# A minibinder against a MarR family regulator

The target is a MarR family winged helix-turn-helix transcriptional regulator from Maritalea.

Target sequence: MAKKTENTLLFALIEAGALSRQAALAPLRELGLLPGDDAILLWLNGNPETEFSEMVFELGLEKQTLRTVLFRFQNTGLVTCVPTQNTNDLDVSLTEGGQRLIDALEHHWRTLDKQLRAQLQPKKSKKLKKALHKLADSF

Starting binder: GYEIAEQGDYVFLATDEPELPPETEALLERAAREGRRVFIYAWSLEAYEALRERYRDNPKFQVVNLA

Computed backbone of the complex, before any changes:
Amino acid sequence: MAKKTENTLLFALIEAGALSRQAALAPLRELGLLPGDDAILLWLNGNPETEFSEMVFELGLEKQTLRTVLFRFQNTGLVTCVPTQNTNDLDVSLTEGGQRLIDALEHHWRTLDKQLRAQLQPKKSKKLKKALHKLADSF
Amino acid sequence: GYEIAEQGDYVFLATDEPELPPETEALLERAAREGRRVFIYAWSLEAYEALRERYRDNPKFQVVNLA
């Protein structure tokens, strides 16, 4: 029996996205990180000195999710969290160790991107990227 | 539950419970006597209110409401 559903555009997007995400996350386990930690660290790389309340607002995360992640990051030396003068907030800063870790992740992501572009040729890669952005805007 | 972490001159505890085990209280109070700062991240309102009151007179302790 032919599997026509697996030959659809939708299924191709699902499979390629899942495999790409798996490849992007491959180093996280060895670094002691969970899926999603990469997004928080990436945000901190662009906002290296911030507050817990700002992170909750800007990342759109539940407080209980973020506090658990940040305590784990502090426990592994990736961030420092110190109470502000306001006892209901924390100053959050990326440590040197956290910076090195996110730099390693970004290097991995750049390497993976180069490998993907090599498989598709530059012109096709550009067209695909443009089409994917258009699809994302549609949702 | 609760978790403890240390970083430099700081000791951190995260908890959602208003009472800490006596051995944990002793550990935190010893750290404070040794000059370290103790930060308690309260993950429930009950923990925040109880522990803020418990340590209100100790300047080495700071309790944060993250409920």
């Amino acid at each position: 029996m032919a599997k026509k559903t697996e030959n659809t555009l939708l299924f191709a997007l699902i499979e390629a996205g899942a495999l790409s995400r798996q490849a992007a996350l491959a180093p996280l386990r060895e670094l002691g990180l969970l899926p999603g930690d990469d997004a928080i660290l990436l945000w901190l790389n662009g906002n290296p000195e911030t507050e817990f309340s700002e992170m909750v607002f800007e990342l759109g995360l539940e407080k209980q999710t973020l506090r658990t992640v940040l305590f784990r990051f502090q426990n592994t030396g990736l961030v420092t969290c110190v109470p502000t003068q306001n006892t209901n907030d924390l100053d959050v800063s990326l440590t040197e160790g956290g910076q090195r870790l996110i730099d390693a992740l970004e290097h991995h992501w750049r390497t993976l991107d180069k490998q993907l572009r090599a498989q598709l040729q530059p012109k096709k890669s550009k067209k695909l990227k443009k089409a994917l952005h258009k699809l994302a805007d549609s949702f | 539950g609760y978790e403890i972490a240390e970083q430099g001159d700081y000791v951190f505890l995260a908890t959602d419970e208003p009472e800490l085990p006596p051995e944990t209280e002793a550990l935190l109070e010893r750290a404070a006597r040794e000059g370290r700062r103790v930060f308690i991240y309260a993950w429930s309102l009950e923990a925040y209110e109880a522990l803020r009151e418990r340590y209100r007179d100790n300047p080495k302790f700071q309790v944060v409401n993250l409920a």

Every structure here, and every verdict on whether a mutation strengthens, weakens or maintains binding, comes from computation rather than measurement.

## Contacts near the target's Arg67 and Pro83

Design 1 makes p.Gln7Asn, p.Thr15Ile and p.Trp43Phe in the starting binder, our first reference. Predicted affinity falls, and the binder has no reliable placement. In the reference, Gln7 hydrogen-bonds to the target's Thr80 and Val79 backbone, Trp43 rests against its Arg67 and Thr68, and Thr15 makes no steady contact. Shorter side chains at 7 and 43 may lose reach, but their effects cannot be separated.

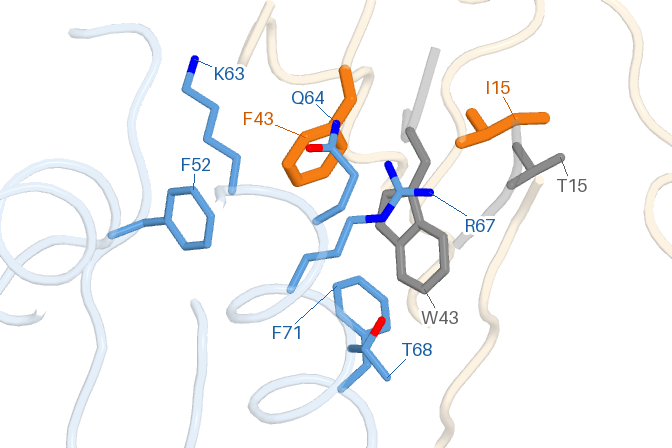
Binder mutations p.Trp43Phe and p.Thr15Ile near target Arg67, Thr68 and Phe71, with old side chains gray, new ones orange and target residues blue. Only one of the repeated predictions is pictured each time, with dashes for its possible hydrogen bonds; the text follows the consensus of the predictions, so the two can differ.

Design 2 carries p.Gln62Val and p.Asn65Asp, and predicted affinity drops. Val62 keeps the contact with target Pro83 and adds Thr87. However, Asp65 loses the backbone hydrogen bond to target Thr87 and only grazes Lys63, while binder Val64 leaves target Asn88. These losses may outweigh the gain.

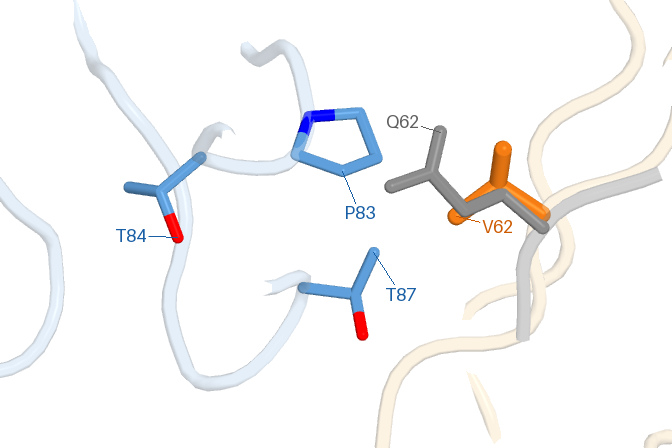
The p.Gln62Val site with target Pro83, Thr84 and Thr87.

Design 3 combines p.Tyr41Phe, p.Val63Glu and p.Ala67Glu. Predicted affinity falls sharply, with no dependable model of the complex. Tyr41 lies against target Phe71 and Leu90 and hydrogen-bonds to the Cys81 backbone, a bond phenylalanine's side chain cannot make. The glutamates add charge at Val63, which brushes target Thr87, and Ala67, whose backbone bonds to target Lys63. Any of these could be responsible.

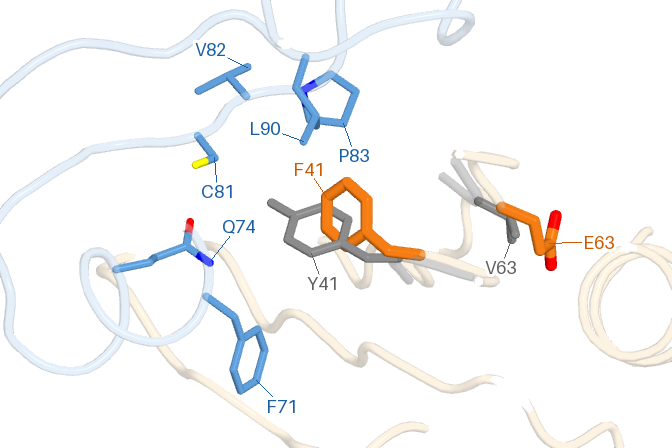
Mutations p.Tyr41Phe and p.Val63Glu with target Phe71, Cys81, Pro83 and Leu90.

## The target's helical face, from Phe52 to Asn75

With p.Ala5Glu and p.Gln62Asp, design 4 suffers a large fall in predicted affinity and cannot be placed with confidence. Ala5, on the binder's first strand, fits against target Phe71 and Asn75, and Gln62 meets target Pro83. Carboxylates are costly to strip of water, which may make them poor partners for those nonpolar rings.

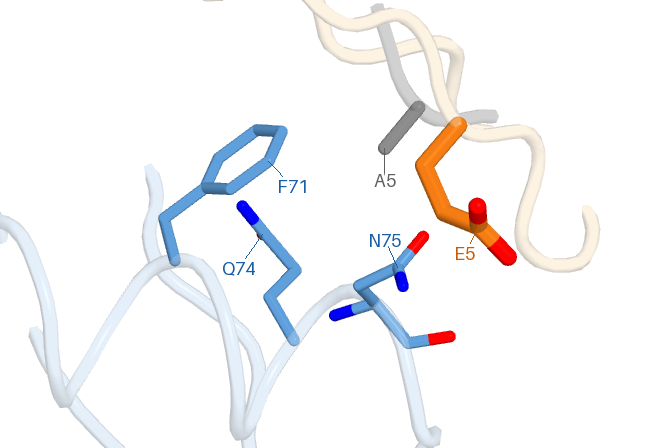
Mutation p.Ala5Glu beside target Phe71, Gln74 and Asn75.

Design 5 introduces p.Ala5Tyr and p.Leu66Phe. Again predicted affinity falls steeply, and the binding mode is uncertain. Leu66, near the binder's C terminus, nestles among target Phe52, Arg67 and Leu90, with its backbone hydrogen-bonded to Arg67. An aromatic ring may be too bulky there, at position 5, or both.

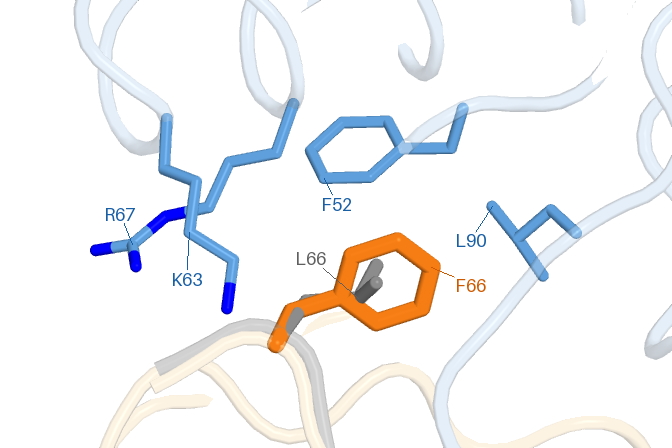
Mutation p.Leu66Phe, overlaid on the reference pose, with target Phe52, Arg67 and Leu90.

Design 6 pairs p.Thr24Val with p.Trp43Tyr, and predicted affinity rises. Tyr43 keeps the packing against target Arg67 but gives up Thr68, and binder Gln7 gains a hydrogen bond to the target's Gln74 backbone. Tyrosine offers arginine a flat ring with a polar tip, which may suit this site. Position 24, in a binder helix, has no steady target contact but could act through the fold. Both mutations enter the reference.

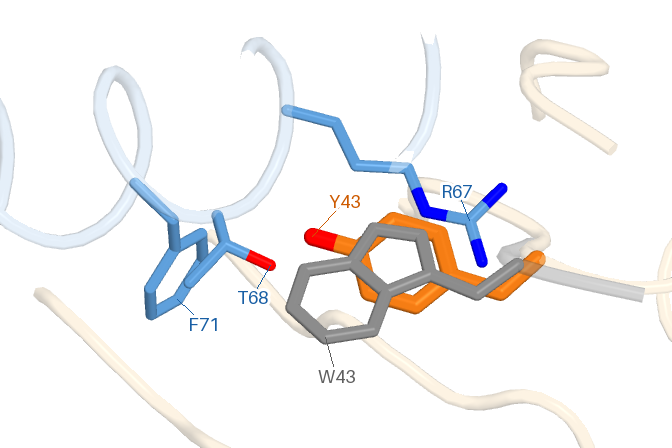
Mutation p.Trp43Tyr with target Arg67, Thr68 and Phe71.

In design 7, p.Ala14Glu, p.Leu66Met and p.Ala67Ile bring a large fall in predicted affinity and leave no trustworthy pose. Ala14, on the binder's second strand, touches target Phe71, where a larger, charged group probably fits badly. The other mutations reshape the tail that holds the target's Phe52 and Leu90 and bonds to its Lys63 and Arg67, so the blame remains open.

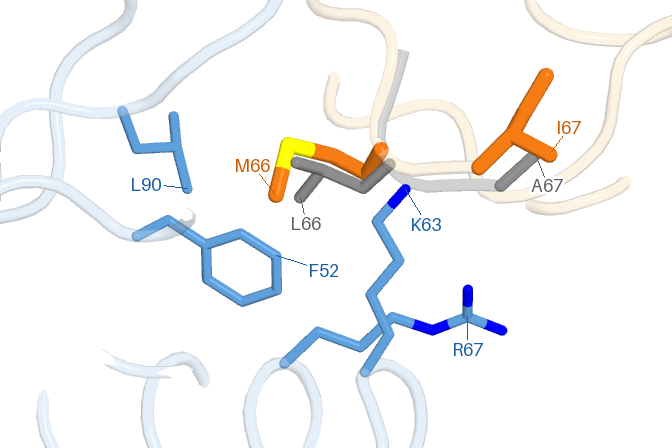
Mutations p.Leu66Met and p.Ala67Ile, overlaid on the reference pose, with target Phe52, Lys63, Arg67 and Leu90.

## The target's strands and the Phe71 ring

Design 8 makes p.Phe39Ile and p.Val64Ser. Predicted affinity is much lower, and the docking is unresolved. Phe39 covers target Val82 and Pro83, while Val64 sits among target Pro83, Asn88, Asp89 and Leu90. Both replacements remove nonpolar surface, and serine seems especially ill suited to lie between proline and leucine.

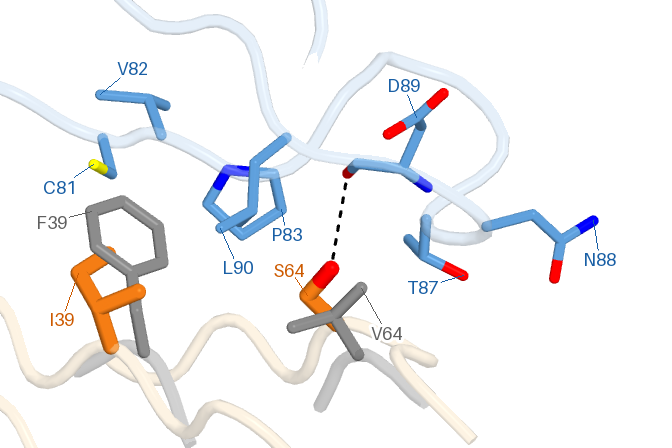
Mutations p.Val64Ser and p.Phe39Ile with target Val82, Pro83, Asn88, Asp89 and Leu90.

For design 9, with p.Glu3Phe and p.Ala14Arg, predicted affinity plunges and no convincing complex emerges. Both original residues touch target Phe71. Phenylalanine and arginine can each pair well with an aromatic ring, but here there may be too little room.

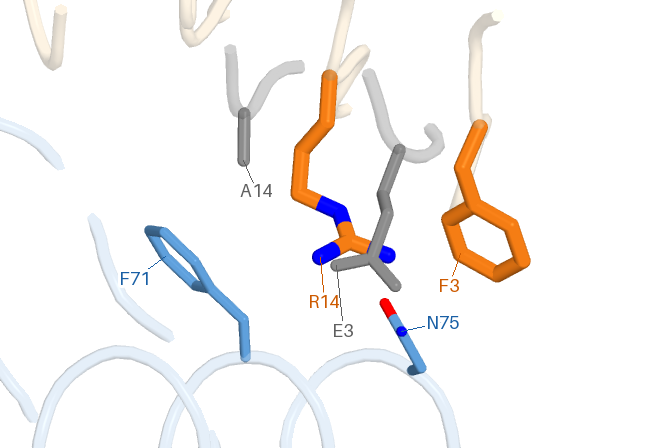
Mutations p.Ala14Arg and p.Glu3Phe with target Phe71 and Asn75.

Design 10 carries p.Tyr41Gln and p.Lys60Arg, and predicted affinity rises. Gln41 retains the contact with target Phe71 but loses tyrosine's packing on Leu90 and its hydrogen bonds to Gln74 and the Cys81 backbone. Position 60, in a binder loop, has no steady target contact before or after. The contacts do not explain the gain. This design becomes the reference.

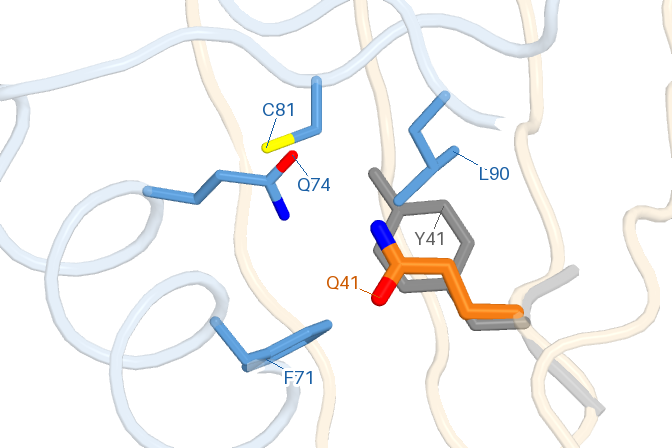
Mutation p.Tyr41Gln with target Phe71, Gln74, Cys81 and Leu90.

Design 11 tests p.Ala5His with p.Leu51Tyr. The fall in predicted affinity is large, and the pose is unreliable. Histidine puts a ring where alanine's methyl group meets target Phe71 and Asn75. Leu51, in the binder's second helix, has no steady target contact, although replacing it could disturb the fold.

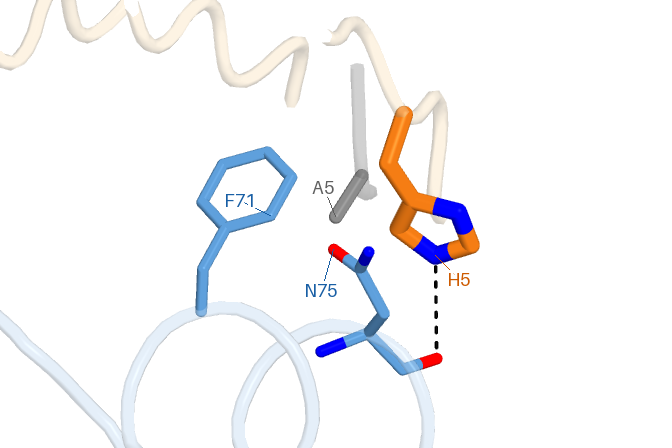
Mutation p.Ala5His with target Phe71 and Asn75.

Design 12 couples p.Ala5His with p.Arg36Ala, and predicted affinity falls just as steeply, again without a credible pose. Arg36 lies in a binder loop with no lasting target contact. The same outcome with a different companion mutation suggests that His5 is the problem, probably through crowding at target Phe71 and Asn75.

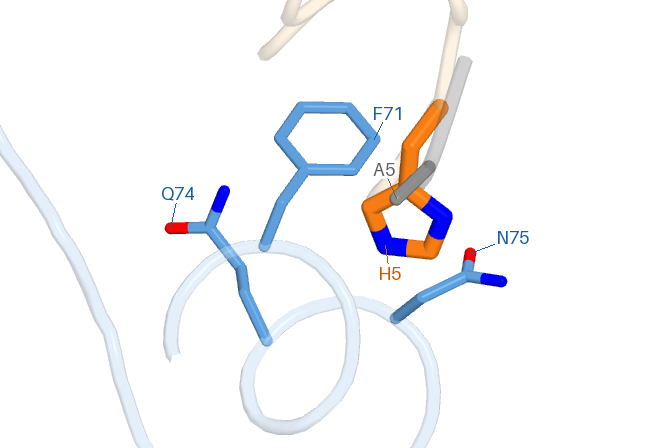
Mutation p.Ala5His with target Phe71, Gln74 and Asn75.

Design 13 brings together p.Asp9Arg, p.Ala14Gly and p.Arg52Ala, and predicted affinity declines. Binder positions 9 and 52 make no steady target contact in either form. Without a methyl group, Gly14 hardly reaches target Phe71. Glycine also tends to destabilize strands, which may add to the cost.

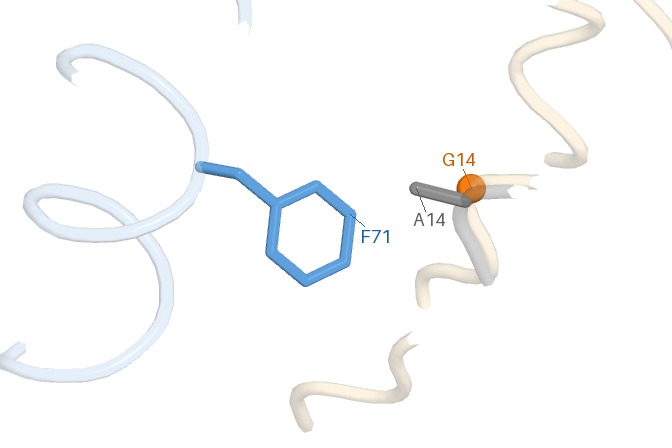
Mutation p.Ala14Gly beside target Phe71.

## The rim, from the target's Arg67 to Leu90

Design 14 makes p.Tyr43Phe, p.Gln62Glu and p.Val64Ile. Predicted affinity falls far, and the binder's position is undetermined. These modest changes remove a hydroxyl beside target Arg67, put a charge by Pro83, and add a carbon between Pro83 and Leu90. Conservative substitutions can evidently be costly, though no single one is isolated here.

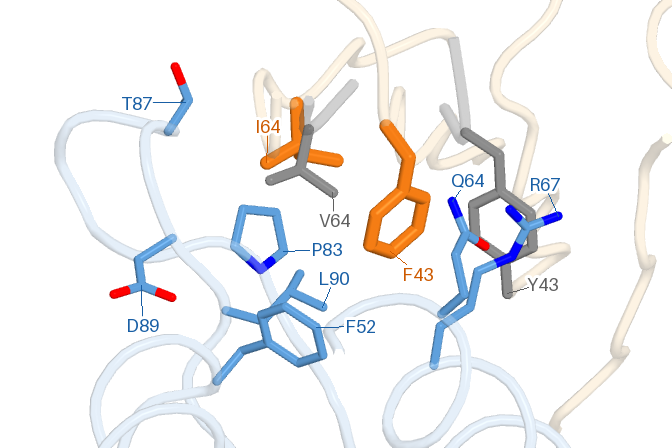
Mutations p.Val64Ile and p.Tyr43Phe with target Arg67, Pro83, Asp89 and Leu90.

A large fall in predicted affinity follows p.Ala5Glu, p.Gln7Asn and p.Ala14Leu in design 15, which has no secure pose. Asparagine shortens the side chain that bonds to target Thr80 and the backbones of Gln74 and Val79. Both alanines facing target Phe71 also grow, and crowding there would agree with the earlier designs.

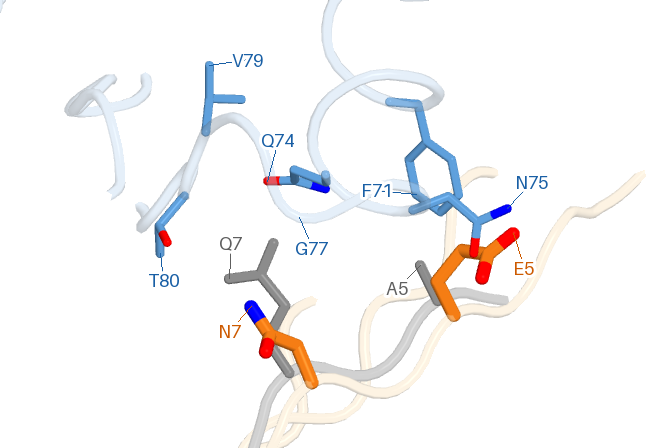
Mutations p.Gln7Asn and p.Ala5Glu, overlaid on the reference pose, with target Phe71, Gln74, Asn75, Val79 and Thr80.

Design 16 combines p.Gln7Arg, p.Leu66Phe and p.Ala67Leu. Predicted affinity drops heavily, and the arrangement of the complex is unclear. Arginine lacks the amide through which Gln7 bonds to the target, and the binder's tail becomes bulkier beside target Phe52, Lys63 and Leu90. Phe66 again accompanies a steep loss, though not on its own.

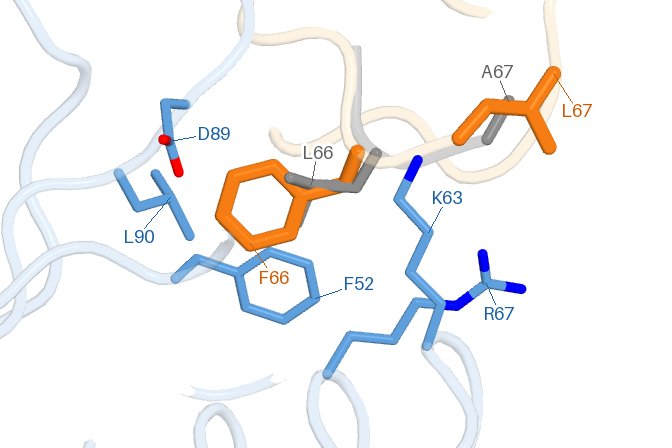
Mutations p.Leu66Phe and p.Ala67Leu, overlaid on the reference pose, with target Phe52, Lys63, Arg67 and Leu90.

Design 17 carries p.Ala5Arg, p.Phe12His and p.Tyr43Phe, and predicted affinity falls sharply, leaving no well-defined pose. Position 5 is enlarged once more, a more polar ring replaces Phe12 against target Phe71 and Gln74, and position 43 loses its hydroxyl near target Arg67. Crowding by Arg5 is plausible but unproven.

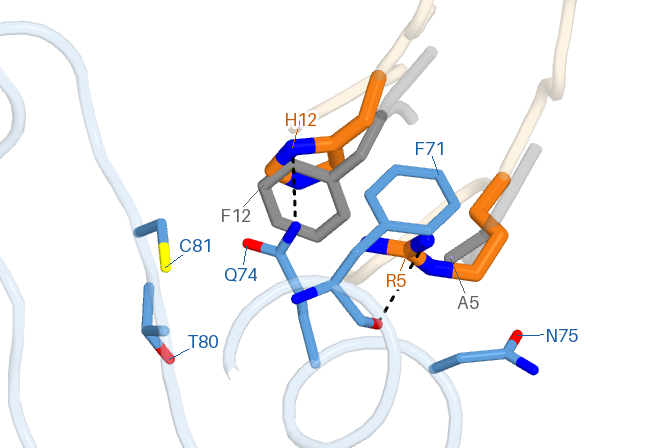
Mutations p.Phe12His and p.Ala5Arg with target Phe71, Gln74 and Asn75.

## The binder's sheet across Phe71 and Cys81

With p.Glu6Arg and p.Ala14Gly, design 18 shows a fall in predicted affinity. Position 6 has no steady target contact either way, and Gly14 again only skims target Phe71. Binder Asn65 regains its backbone bond to target Thr87, while Gln62 leaves target Pro83. The repeated decline with glycine suggests that the Ala14 methyl group matters.

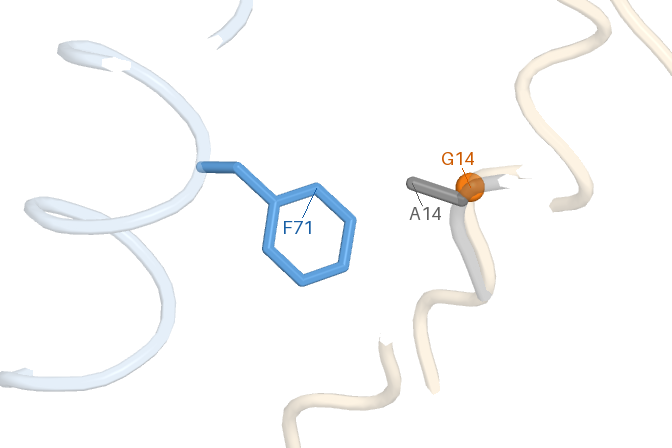
Mutation p.Ala14Gly facing target Phe71.

Design 19 makes p.Gln7Asn, p.Phe12Ala and p.Phe39Leu, and predicted affinity rises. Asn7 keeps only the bond to the target's Gln74 backbone. Ala12 still touches target Phe71 but releases Gln74, which binder Tyr10 now packs against and hydrogen-bonds to, perhaps using the vacated space. Leu39 keeps target Pro83 and trades Val82 for Cys81 and Leu90. The backbone of binder Glu6 gains a bond to target Asn75, while Val64 loses target Asn88 and Leu66 stops packing on target Arg67.

Smaller side chains may let the sheet settle more closely, but the credit belongs to the set. Asn7 also appears in designs 1 and 15, so its company seems to matter. All three mutations are kept.

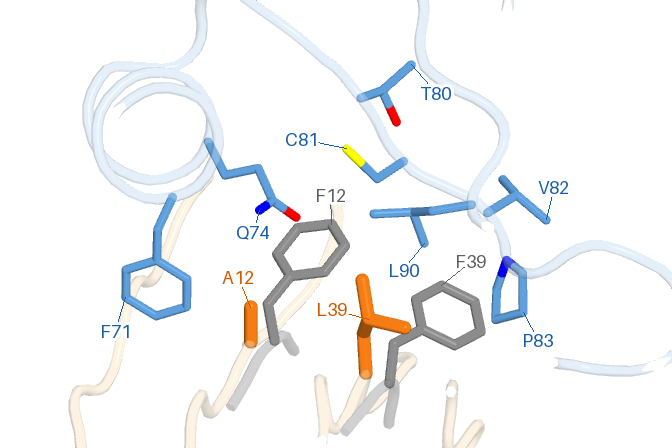
Mutations p.Phe39Leu and p.Phe12Ala with target Phe71, Gln74, Cys81, Pro83 and Leu90.

## What the target asks of a binder

Design 19 is the best overall, carrying p.Gln7Asn, p.Phe12Ala, p.Thr24Val, p.Phe39Leu, p.Tyr41Gln, p.Trp43Tyr and p.Lys60Arg. Its predicted affinity is far above that of the start, and its interface is modelled with confidence.

Final binder: GYEIAENGDYVALATDEPELPPEVEALLERAAREGRRVLIQAYSLEAYEALRERYRDNPRFQVVNLA

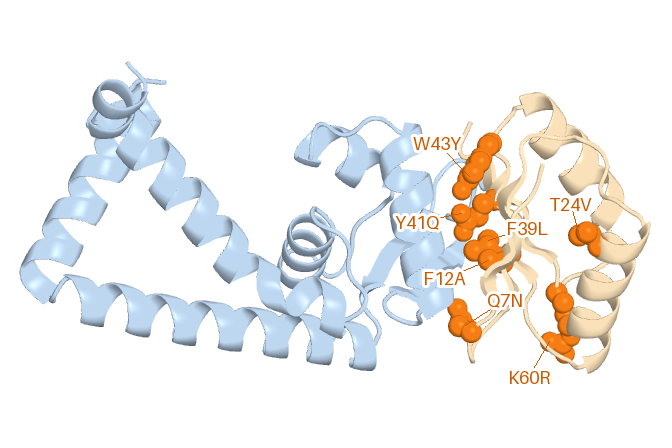
The final complex, with the target pale blue, the binder pale orange and side chains that differ from the start as orange spheres.

The predictions favor a low, nonpolar surface over target Phe71, with alanine at binder positions 5 and 14 and, in the final combination, 12. Around it they favor hydrogen-bonding groups: Asn7, Tyr10 and Gln41 for target Gln74, and Tyr10 and Arg37 for the target's Cys81 backbone.

Medium-sized aliphatic residues suit the remaining nonpolar patches, with Leu39 and Val64 against target Pro83 and Leu90, and Leu66 against target Phe52 and Leu90. Tyr43 is the favored partner for target Arg67. Binder Tyr48 and Asn65 bond to target Thr87, and the backbone of the binder's last two residues bonds to target Arg67 and Lys63.

Above all, the predictions argue against larger side chains at binder positions 5 and 14, and against glycine at 14. Phenylalanine at 43, acids at 62, and replacements of Val64, Leu66 or Ala67 also appear only in designs with lower predicted affinity, though always alongside other mutations that may share the blame.